# A minibinder against a Bacillota helix-turn-helix domain

The binder covered two short helices and the loop between them on a helix-turn-helix domain protein from Bacillota. This surface mixed small hydrophobic patches with polar side chains and was edged with arginines. The structures and outcomes described here all came from computation, and none was measured.

Target sequence: MRINKLKLEMAMANMSMSYLELSRVSTVTQTTLARLKRGVQNPRTETVGKIAKALEVNVSDIIEGVYEARKEG

Starting binder, 91 residues: HHLLNEEGLSEEERELLDEIRYLMAFIYENVAHEMGYSVGPLSQEEINQLVEIYFRAADELEAQGKFDPDSMEFQRLVEKLLEEYIEEENQ

Computed backbone of the complex, before any changes:
Amino acid sequence: MRINKLKLEMAMANMSMSYLELSRVSTVTQTTLARLKRGVQNPRTETVGKIAKALEVNVSDIIEGVYEARKEG
Amino acid sequence: HHLLNEEGLSEEERELLDEIRYLMAFIYENVAHEMGYSVGPLSQEEINQLVEIYFRAADELEAQGKFDPDSMEFQRLVEKLLEEYIEEENQ
């Protein structure tokens, strides 16, 4: 499973949170966030959890599901 | 640092350098935006300067025996050096 870039950035916009601020609040490095935004890395469950907690959303709100992968593909 | 010279780089070394370029552009844009600056497209020369900052931060931590590119400590140092760079660019 992968983080969905659009869902992530929408959650960030709802919180008025930049990637830099997300990095500080979640304790996930900007290096990791850059890789996730680029889509070249599958994050660990803990990493997804830290991001979701920082954005005050459920993990399901920011990950790419089977349904969405089919719709985009 | 031989990665600062593109001559003779293997495919793997070029891919690493490209990842560093992408990473540094990403962090630079985020830091500059937080400081209140707009960021346009970066020239190759500007990207090269950002890559030099990456290796300067890496050398500083390696001299202390604690370089880890995936650590928050490395990221904070990169951010600090970028803030200084951005302030000098916008005097």

At the outset, the binder's first helix laid Tyr22, Leu23, Phe26 and Ile27 against the target helix bearing Gln30, Thr31 and Ala34. The binder's third helix contributed Met72, Gln75 and Glu79. On the flanks, binder Glu19 and Asp70 formed salt bridges with target Arg35, while binder Glu34 and Glu79 paired with target Arg24. Every replacement was made in the binder, each time starting from the best design so far.

## The middle of the first helix and its neighbours

The first candidate had methionine in place of Phe26 and lysine in place of Gln75, and it ranked lower. Phe26 had rested on target Tyr19, Gln30 and Ala34, while Gln75 had hydrogen-bonded to target Ser23 and the Gln30 backbone. The candidate had no reliably modelled position on the target, and either replacement could have been responsible.

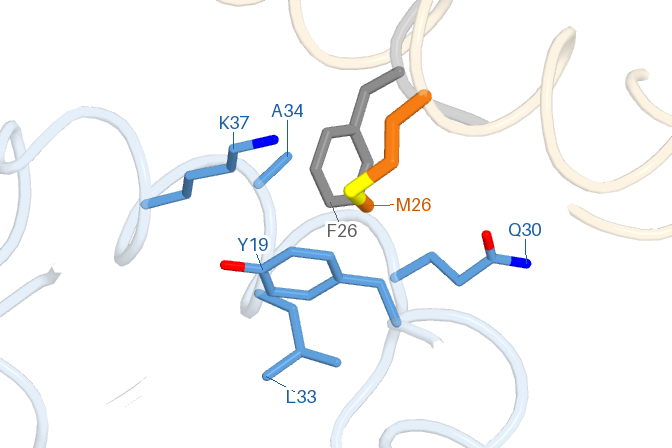
Methionine (orange) in place of binder Phe26 (gray), with target Tyr19, Gln30, Leu33, Ala34 and Lys37 in blue. Dashes in these pictures mark polar contacts in a single prediction; the text counts only contacts that most of the models share.

With tryptophan in place of Phe26 and leucine in place of Ile27, computed binding stayed about level. The larger ring extended to target Leu33 and Lys37 and hydrogen-bonded to target Gln30, which the leucine touched as isoleucine had. Losses along the binder's third helix, including Glu79's hydrogen bond to Gln30, may have offset the gains.

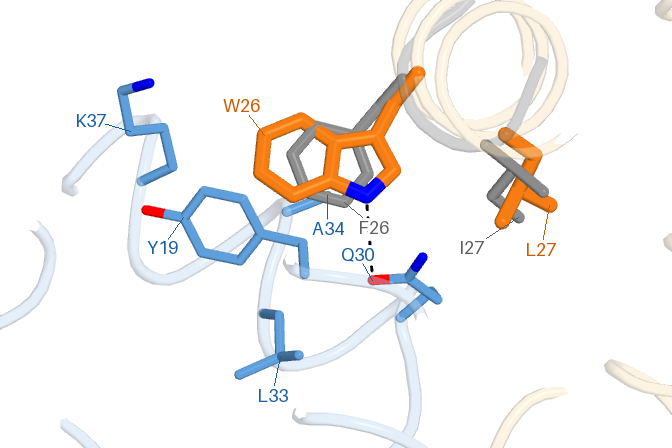
Tryptophan and leucine in place of binder Phe26 and Ile27, near target Tyr19, Gln30, Leu33, Ala34 and Lys37.

Methionine in place of Val31, together with aspartate in place of Glu83, left the ranking essentially unchanged. Like the valine, the methionine only grazed target Leu20, and neither acid at binder position 83 kept hold of the target.

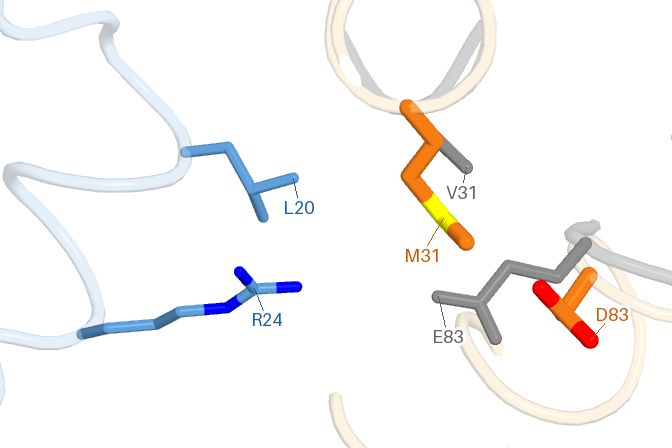
Methionine and aspartate in place of binder Val31 and Glu83, with target Leu20 and Arg24.

Lysine in place of Glu79 made a poorer predicted binder. The glutamate had paired with target Arg24 and hydrogen-bonded to target Gln30. No dependable complex emerged with lysine, plausibly because it brought a positive charge up against the arginine.

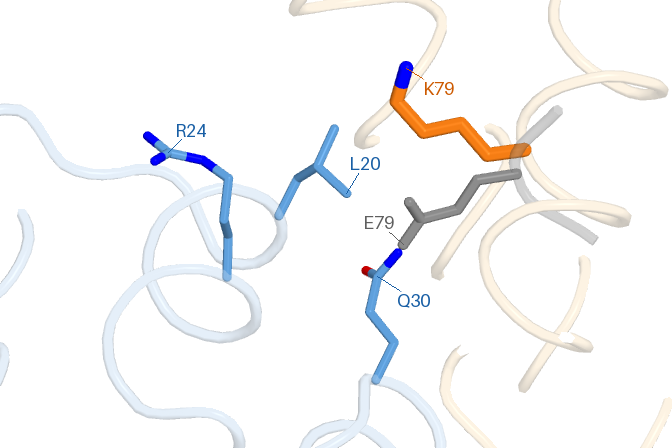
Lysine in place of binder Glu79, beside target Leu20, Arg24 and Gln30.

Computed binding also went down with histidine in place of Ile27 and serine in place of Met72. The original side chains had covered target Gln30 and Thr29, respectively. Both replacements were more polar, which may have weakened that packing, but the arrangement was too uncertain to separate their effects.

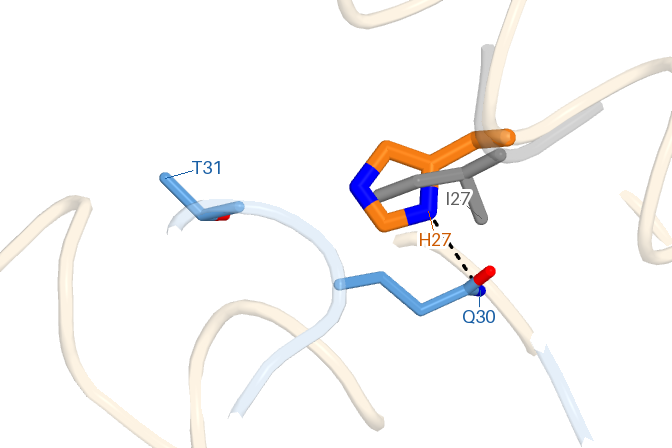
Histidine in place of binder Ile27, near target Gln30 and Thr31.

A candidate with only leucine in place of Phe26 was predicted to bind more weakly, and it found no convincing placement. Since tryptophan had been tolerated, the patch around target Tyr19 and Ala34 seemed to need the reach and flat face of a ring as well as hydrophobicity.

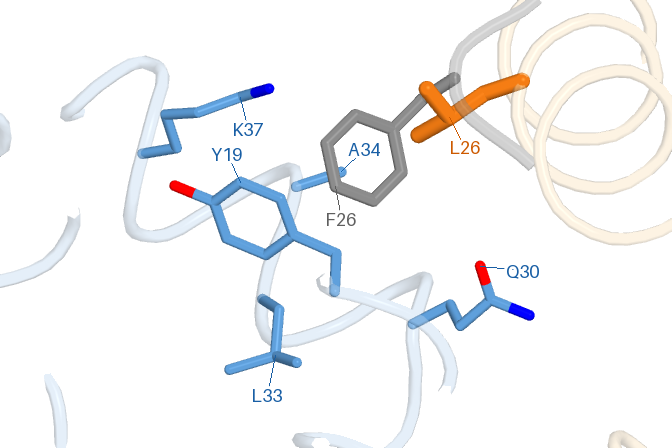
Leucine in place of binder Phe26, facing target Tyr19, Gln30, Leu33, Ala34 and Lys37.

## Along the target's two helices

Phenylalanine in place of Glu34 made little difference to predicted binding. The ring kept the glutamate's contact with target Leu20 but gave up its salt bridge to target Arg24, suggesting that this charge pair was dispensable.

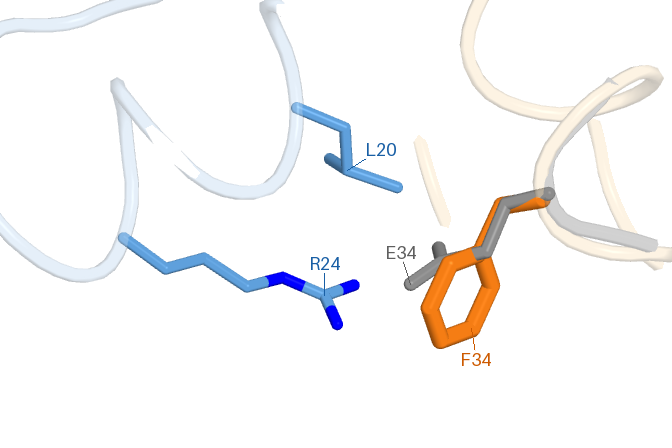
Phenylalanine in place of binder Glu34, next to target Leu20 and Arg24.

Arginine in place of Asn30 ranked lower. The asparagine had hydrogen-bonded to target Gln30, whereas the arginine candidate could not be placed with confidence. A long, positive side chain may have been hard to fit so near the centre of the interface.

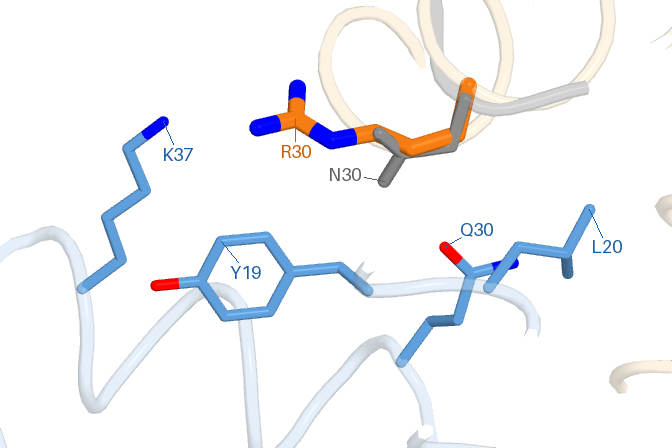
Arginine in place of binder Asn30, with target Tyr19, Leu20, Gln30 and Lys37.

Leucine in place of Glu79 ranked about even with the best design so far. It exchanged the polar links to target Arg24 and Gln30 for packing against target Leu20, and binder Phe26 gained contact with target Leu33. The acid was evidently optional, so the earlier setback with lysine probably reflected more than a lost salt bridge.

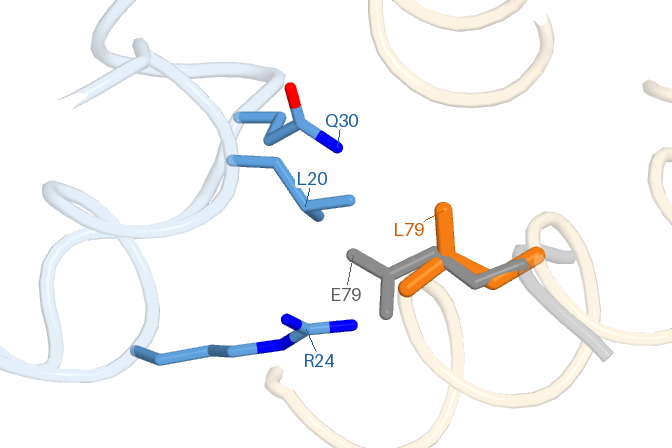
Leucine in place of binder Glu79, near target Leu20, Arg24 and Gln30.

Proline in place of Tyr22, combined with arginine in place of Leu23, lowered computed binding. The tyrosine had lain against target Ala34 and Arg38, and the leucine against target Thr31. Proline tends to disrupt a helix and arginine added charge facing a basic surface, so either might explain why no clear binding mode remained.

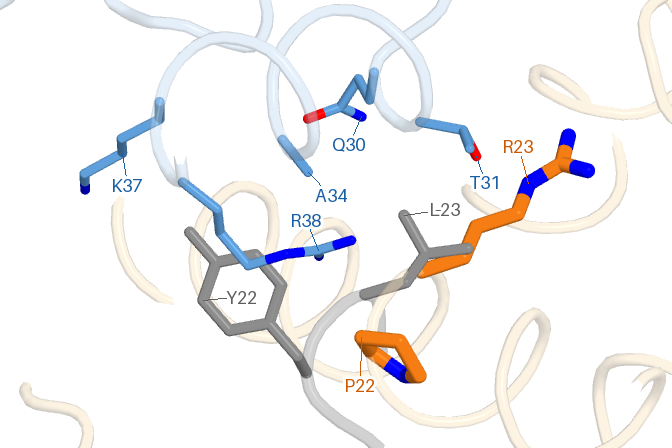
Proline and arginine in place of binder Tyr22 and Leu23, opposite target Gln30, Thr31, Ala34, Lys37 and Arg38.

With aspartate in place of Glu34, the ranking hardly moved. The shorter acid still met target Leu20 but no longer paired with target Arg24, echoing the result with phenylalanine. The starting sequence remained the best design so far.

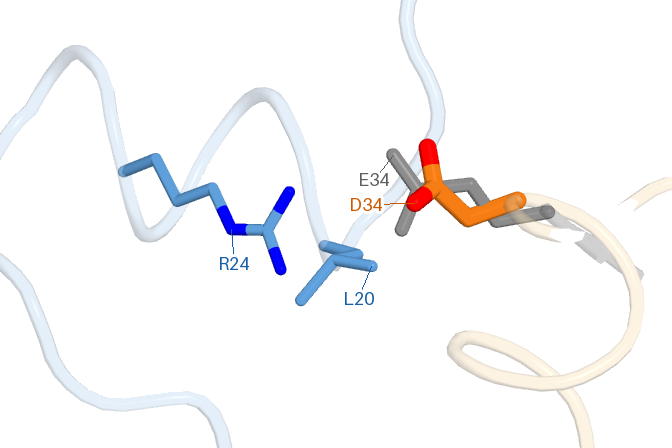
Aspartate in place of binder Glu34, beside target Leu20 and Arg24.

## The third helix and the target's loop

With serine in place of Gln75, computed binding went up sharply. The serine kept a contact with target Thr29 but lacked the glutamine's hydrogen bonds to target Ser23 and the Gln30 backbone. Binder Arg76 now hydrogen-bonded to Ser23, and binder Met72 reached target Thr27. The smaller side chain probably let the third helix settle more comfortably against the loop. This candidate became the best design so far, and Ser75 was carried forward.

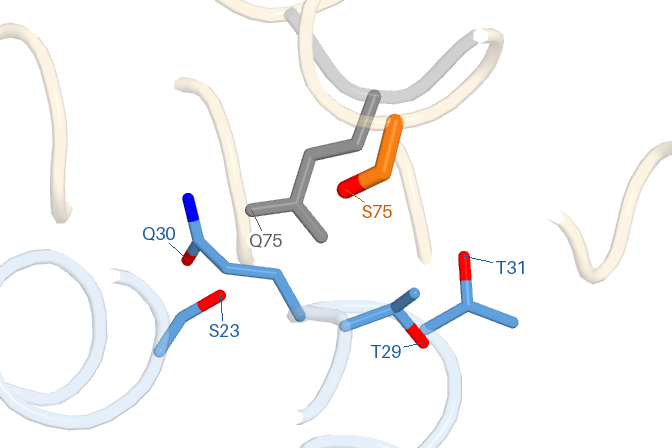
Serine in place of binder Gln75, with target Ser23, Thr29, Gln30 and Thr31.

On that background, valine in place of Glu79 was predicted to bind more weakly. The glutamate had by then been lying against target Leu20 and hydrogen-bonding to target Gln30, and the valine merely brushed both. Binder Phe26 and Asn30 also lost their contacts with Gln30, and binder Ser75 left target Thr29. A new backbone hydrogen bond from binder Pro69 to target Thr31 apparently did not compensate.

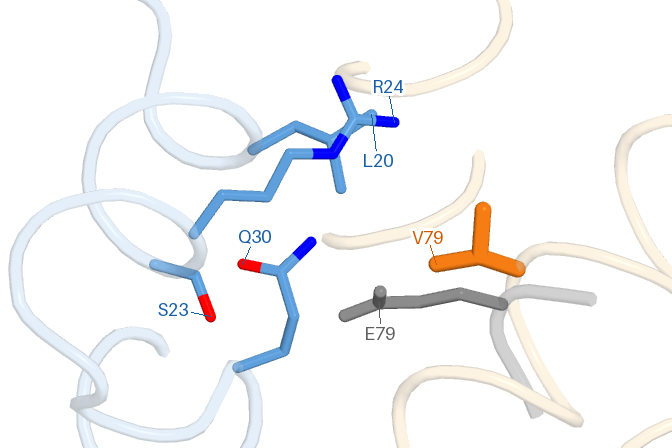
Valine in place of binder Glu79, near target Leu20, Ser23, Arg24 and Gln30.

## The aromatic patch and the flanking arginines

Proline in place of Tyr22 and tryptophan in place of Asn30 produced a much poorer predicted binder, with no trustworthy bound arrangement. The tyrosine had covered target Ala34 and Arg38, and the asparagine had bonded to target Gln30. A distorted helix and crowding by the bulky ring were both plausible causes.

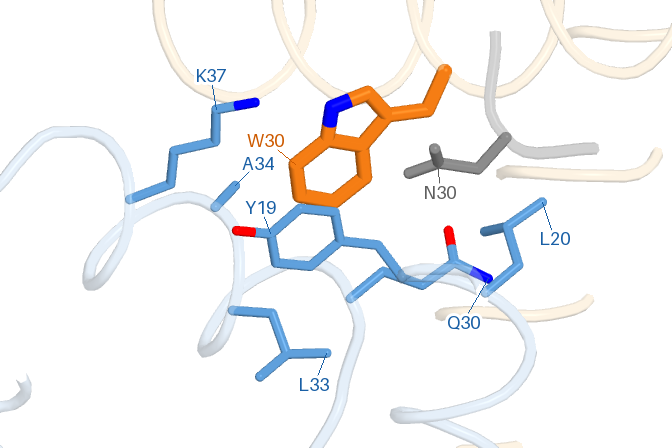
Tryptophan in place of binder Asn30, with target Tyr19, Leu20, Gln30, Leu33, Ala34 and Lys37.

Glutamate in place of Tyr22 ranked far lower. It formed a salt bridge with target Arg38 but no longer covered target Ala34, and binder Arg76 lost its hydrogen bond to target Ser23. Binder Glu79 did regain its pairing with target Arg24, so the ring's packing appeared to be worth more than added charge pairs.

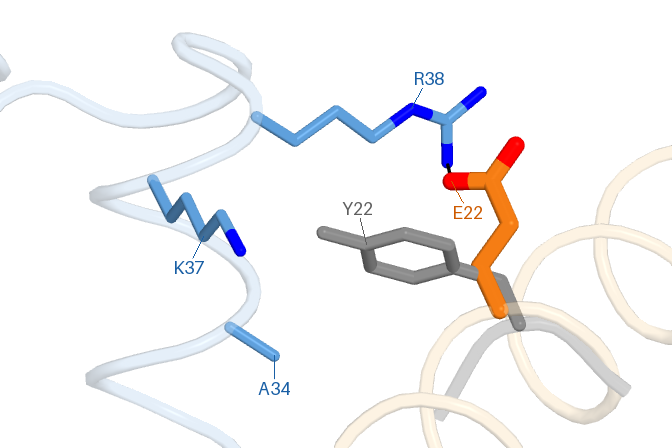
Glutamate in place of binder Tyr22, beside target Ala34, Lys37 and Arg38.

Computed binding fell steeply with tyrosine in place of Phe26 and phenylalanine in place of Arg76. The tyrosine preserved the ring's packing and added a hydrogen bond to target Gln30. The new phenylalanine, however, could not make the arginine's hydrogen bonds to target Ser23 and only skimmed target Arg24. Binder Leu23 and Asn30 lost contacts too, and the drop could not be assigned to either replacement.

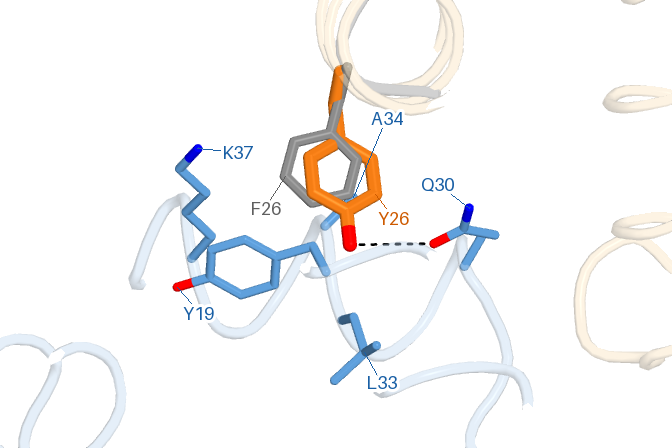
Tyrosine in place of binder Phe26, facing target Tyr19, Gln30, Leu33, Ala34 and Lys37.

Serine in place of Pro69 with isoleucine in place of Arg76 also ranked lower. The serine, in a binder loop, made only glancing contact with target Thr31 and Arg35, and the isoleucine made no lasting contact. Both candidates that removed Arg76 thus lost ground, hinting that its bonds to target Ser23 outweighed any repulsion from target Arg24, though neither tested it alone.

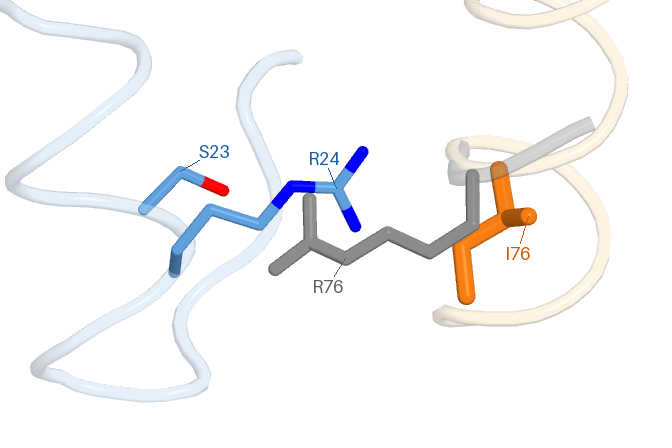
Isoleucine in place of binder Arg76, near target Ser23 and Arg24.

Alanine in place of Val78, together with valine in place of Glu79, was predicted to bind more tightly. Neither residue at binder position 78 had steady contact with the target, and Val79 again only brushed target Leu20 and Gln30, with the same losses at binder Phe26, Asn30 and Ser75. This time, though, binder Tyr22 hydrogen-bonded to the backbone of target Arg38, binder Leu23 met Gln30, and binder Val31 met Leu20. Because Val79 alone had ranked lower, the alanine made the difference in this setting, perhaps by letting the binder's helices repack. Both replacements were kept in the new best design so far.

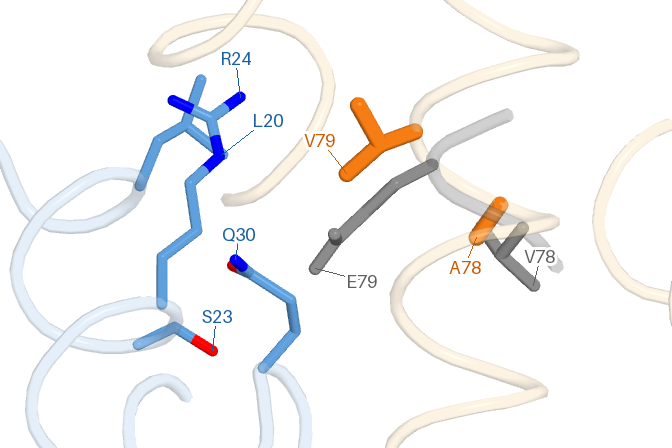
Alanine and valine in place of binder Val78 and Glu79, with target Leu20, Ser23, Arg24 and Gln30.

Tyrosine in place of Glu19 sent computed binding far down. The ring lay against target Arg35 and hydrogen-bonded to it, but the salt bridge was gone. Binder Leu23 also parted from target Gln30, and binder Met72 from target Thr27. A neutral contact seemed a poor substitute for a negative charge here.

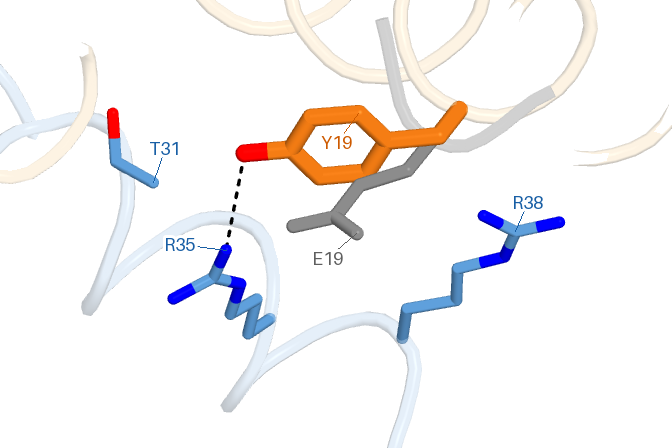
Tyrosine in place of binder Glu19, beside target Thr31, Arg35 and Arg38.

## The whole interface

The best design overall carried serine in place of Gln75, alanine in place of Val78 and valine in place of Glu79. It ranked far higher than the start, and its interface was predicted with confidence.

Final binder: HHLLNEEGLSEEERELLDEIRYLMAFIYENVAHEMGYSVGPLSQEEINQLVEIYFRAADELEAQGKFDPDSMEFSRLAVKLLEEYIEEENQ

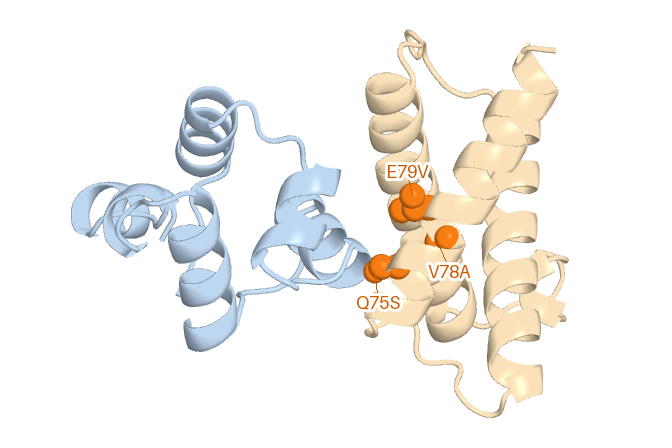
The final complex, with the target pale blue, the binder pale orange and the side chains that differ from the start as orange spheres.

The predictions favored rings on the binder's first helix: Phe26 over target Tyr19, Leu33, Ala34 and Lys37, and Tyr22 over target Ala34 and Arg38. Binder Leu23 and Ile27 supplied hydrophobic cover for target Gln30. At target Arg35, the preference was for an acid at binder position 19, with binder Asp70 alongside. The salt bridges to target Arg24 mattered less, and binder position 34 accepted varied side chains that touched target Leu20.

On the third helix, the predictions favored a small serine at position 75, which in the final model hydrogen-bonded to the backbone of target Gln30 while binder Met72 covered target Thr27 and Thr29. Valine at binder position 79 was favored only together with Ala78. The binder replacements to avoid were leucine at 26, glutamate at 22, tyrosine at 19, arginine at 30 and lysine at 79. On the weaker evidence of paired replacements, the predictions also argued against proline at 22 and against removing Arg76.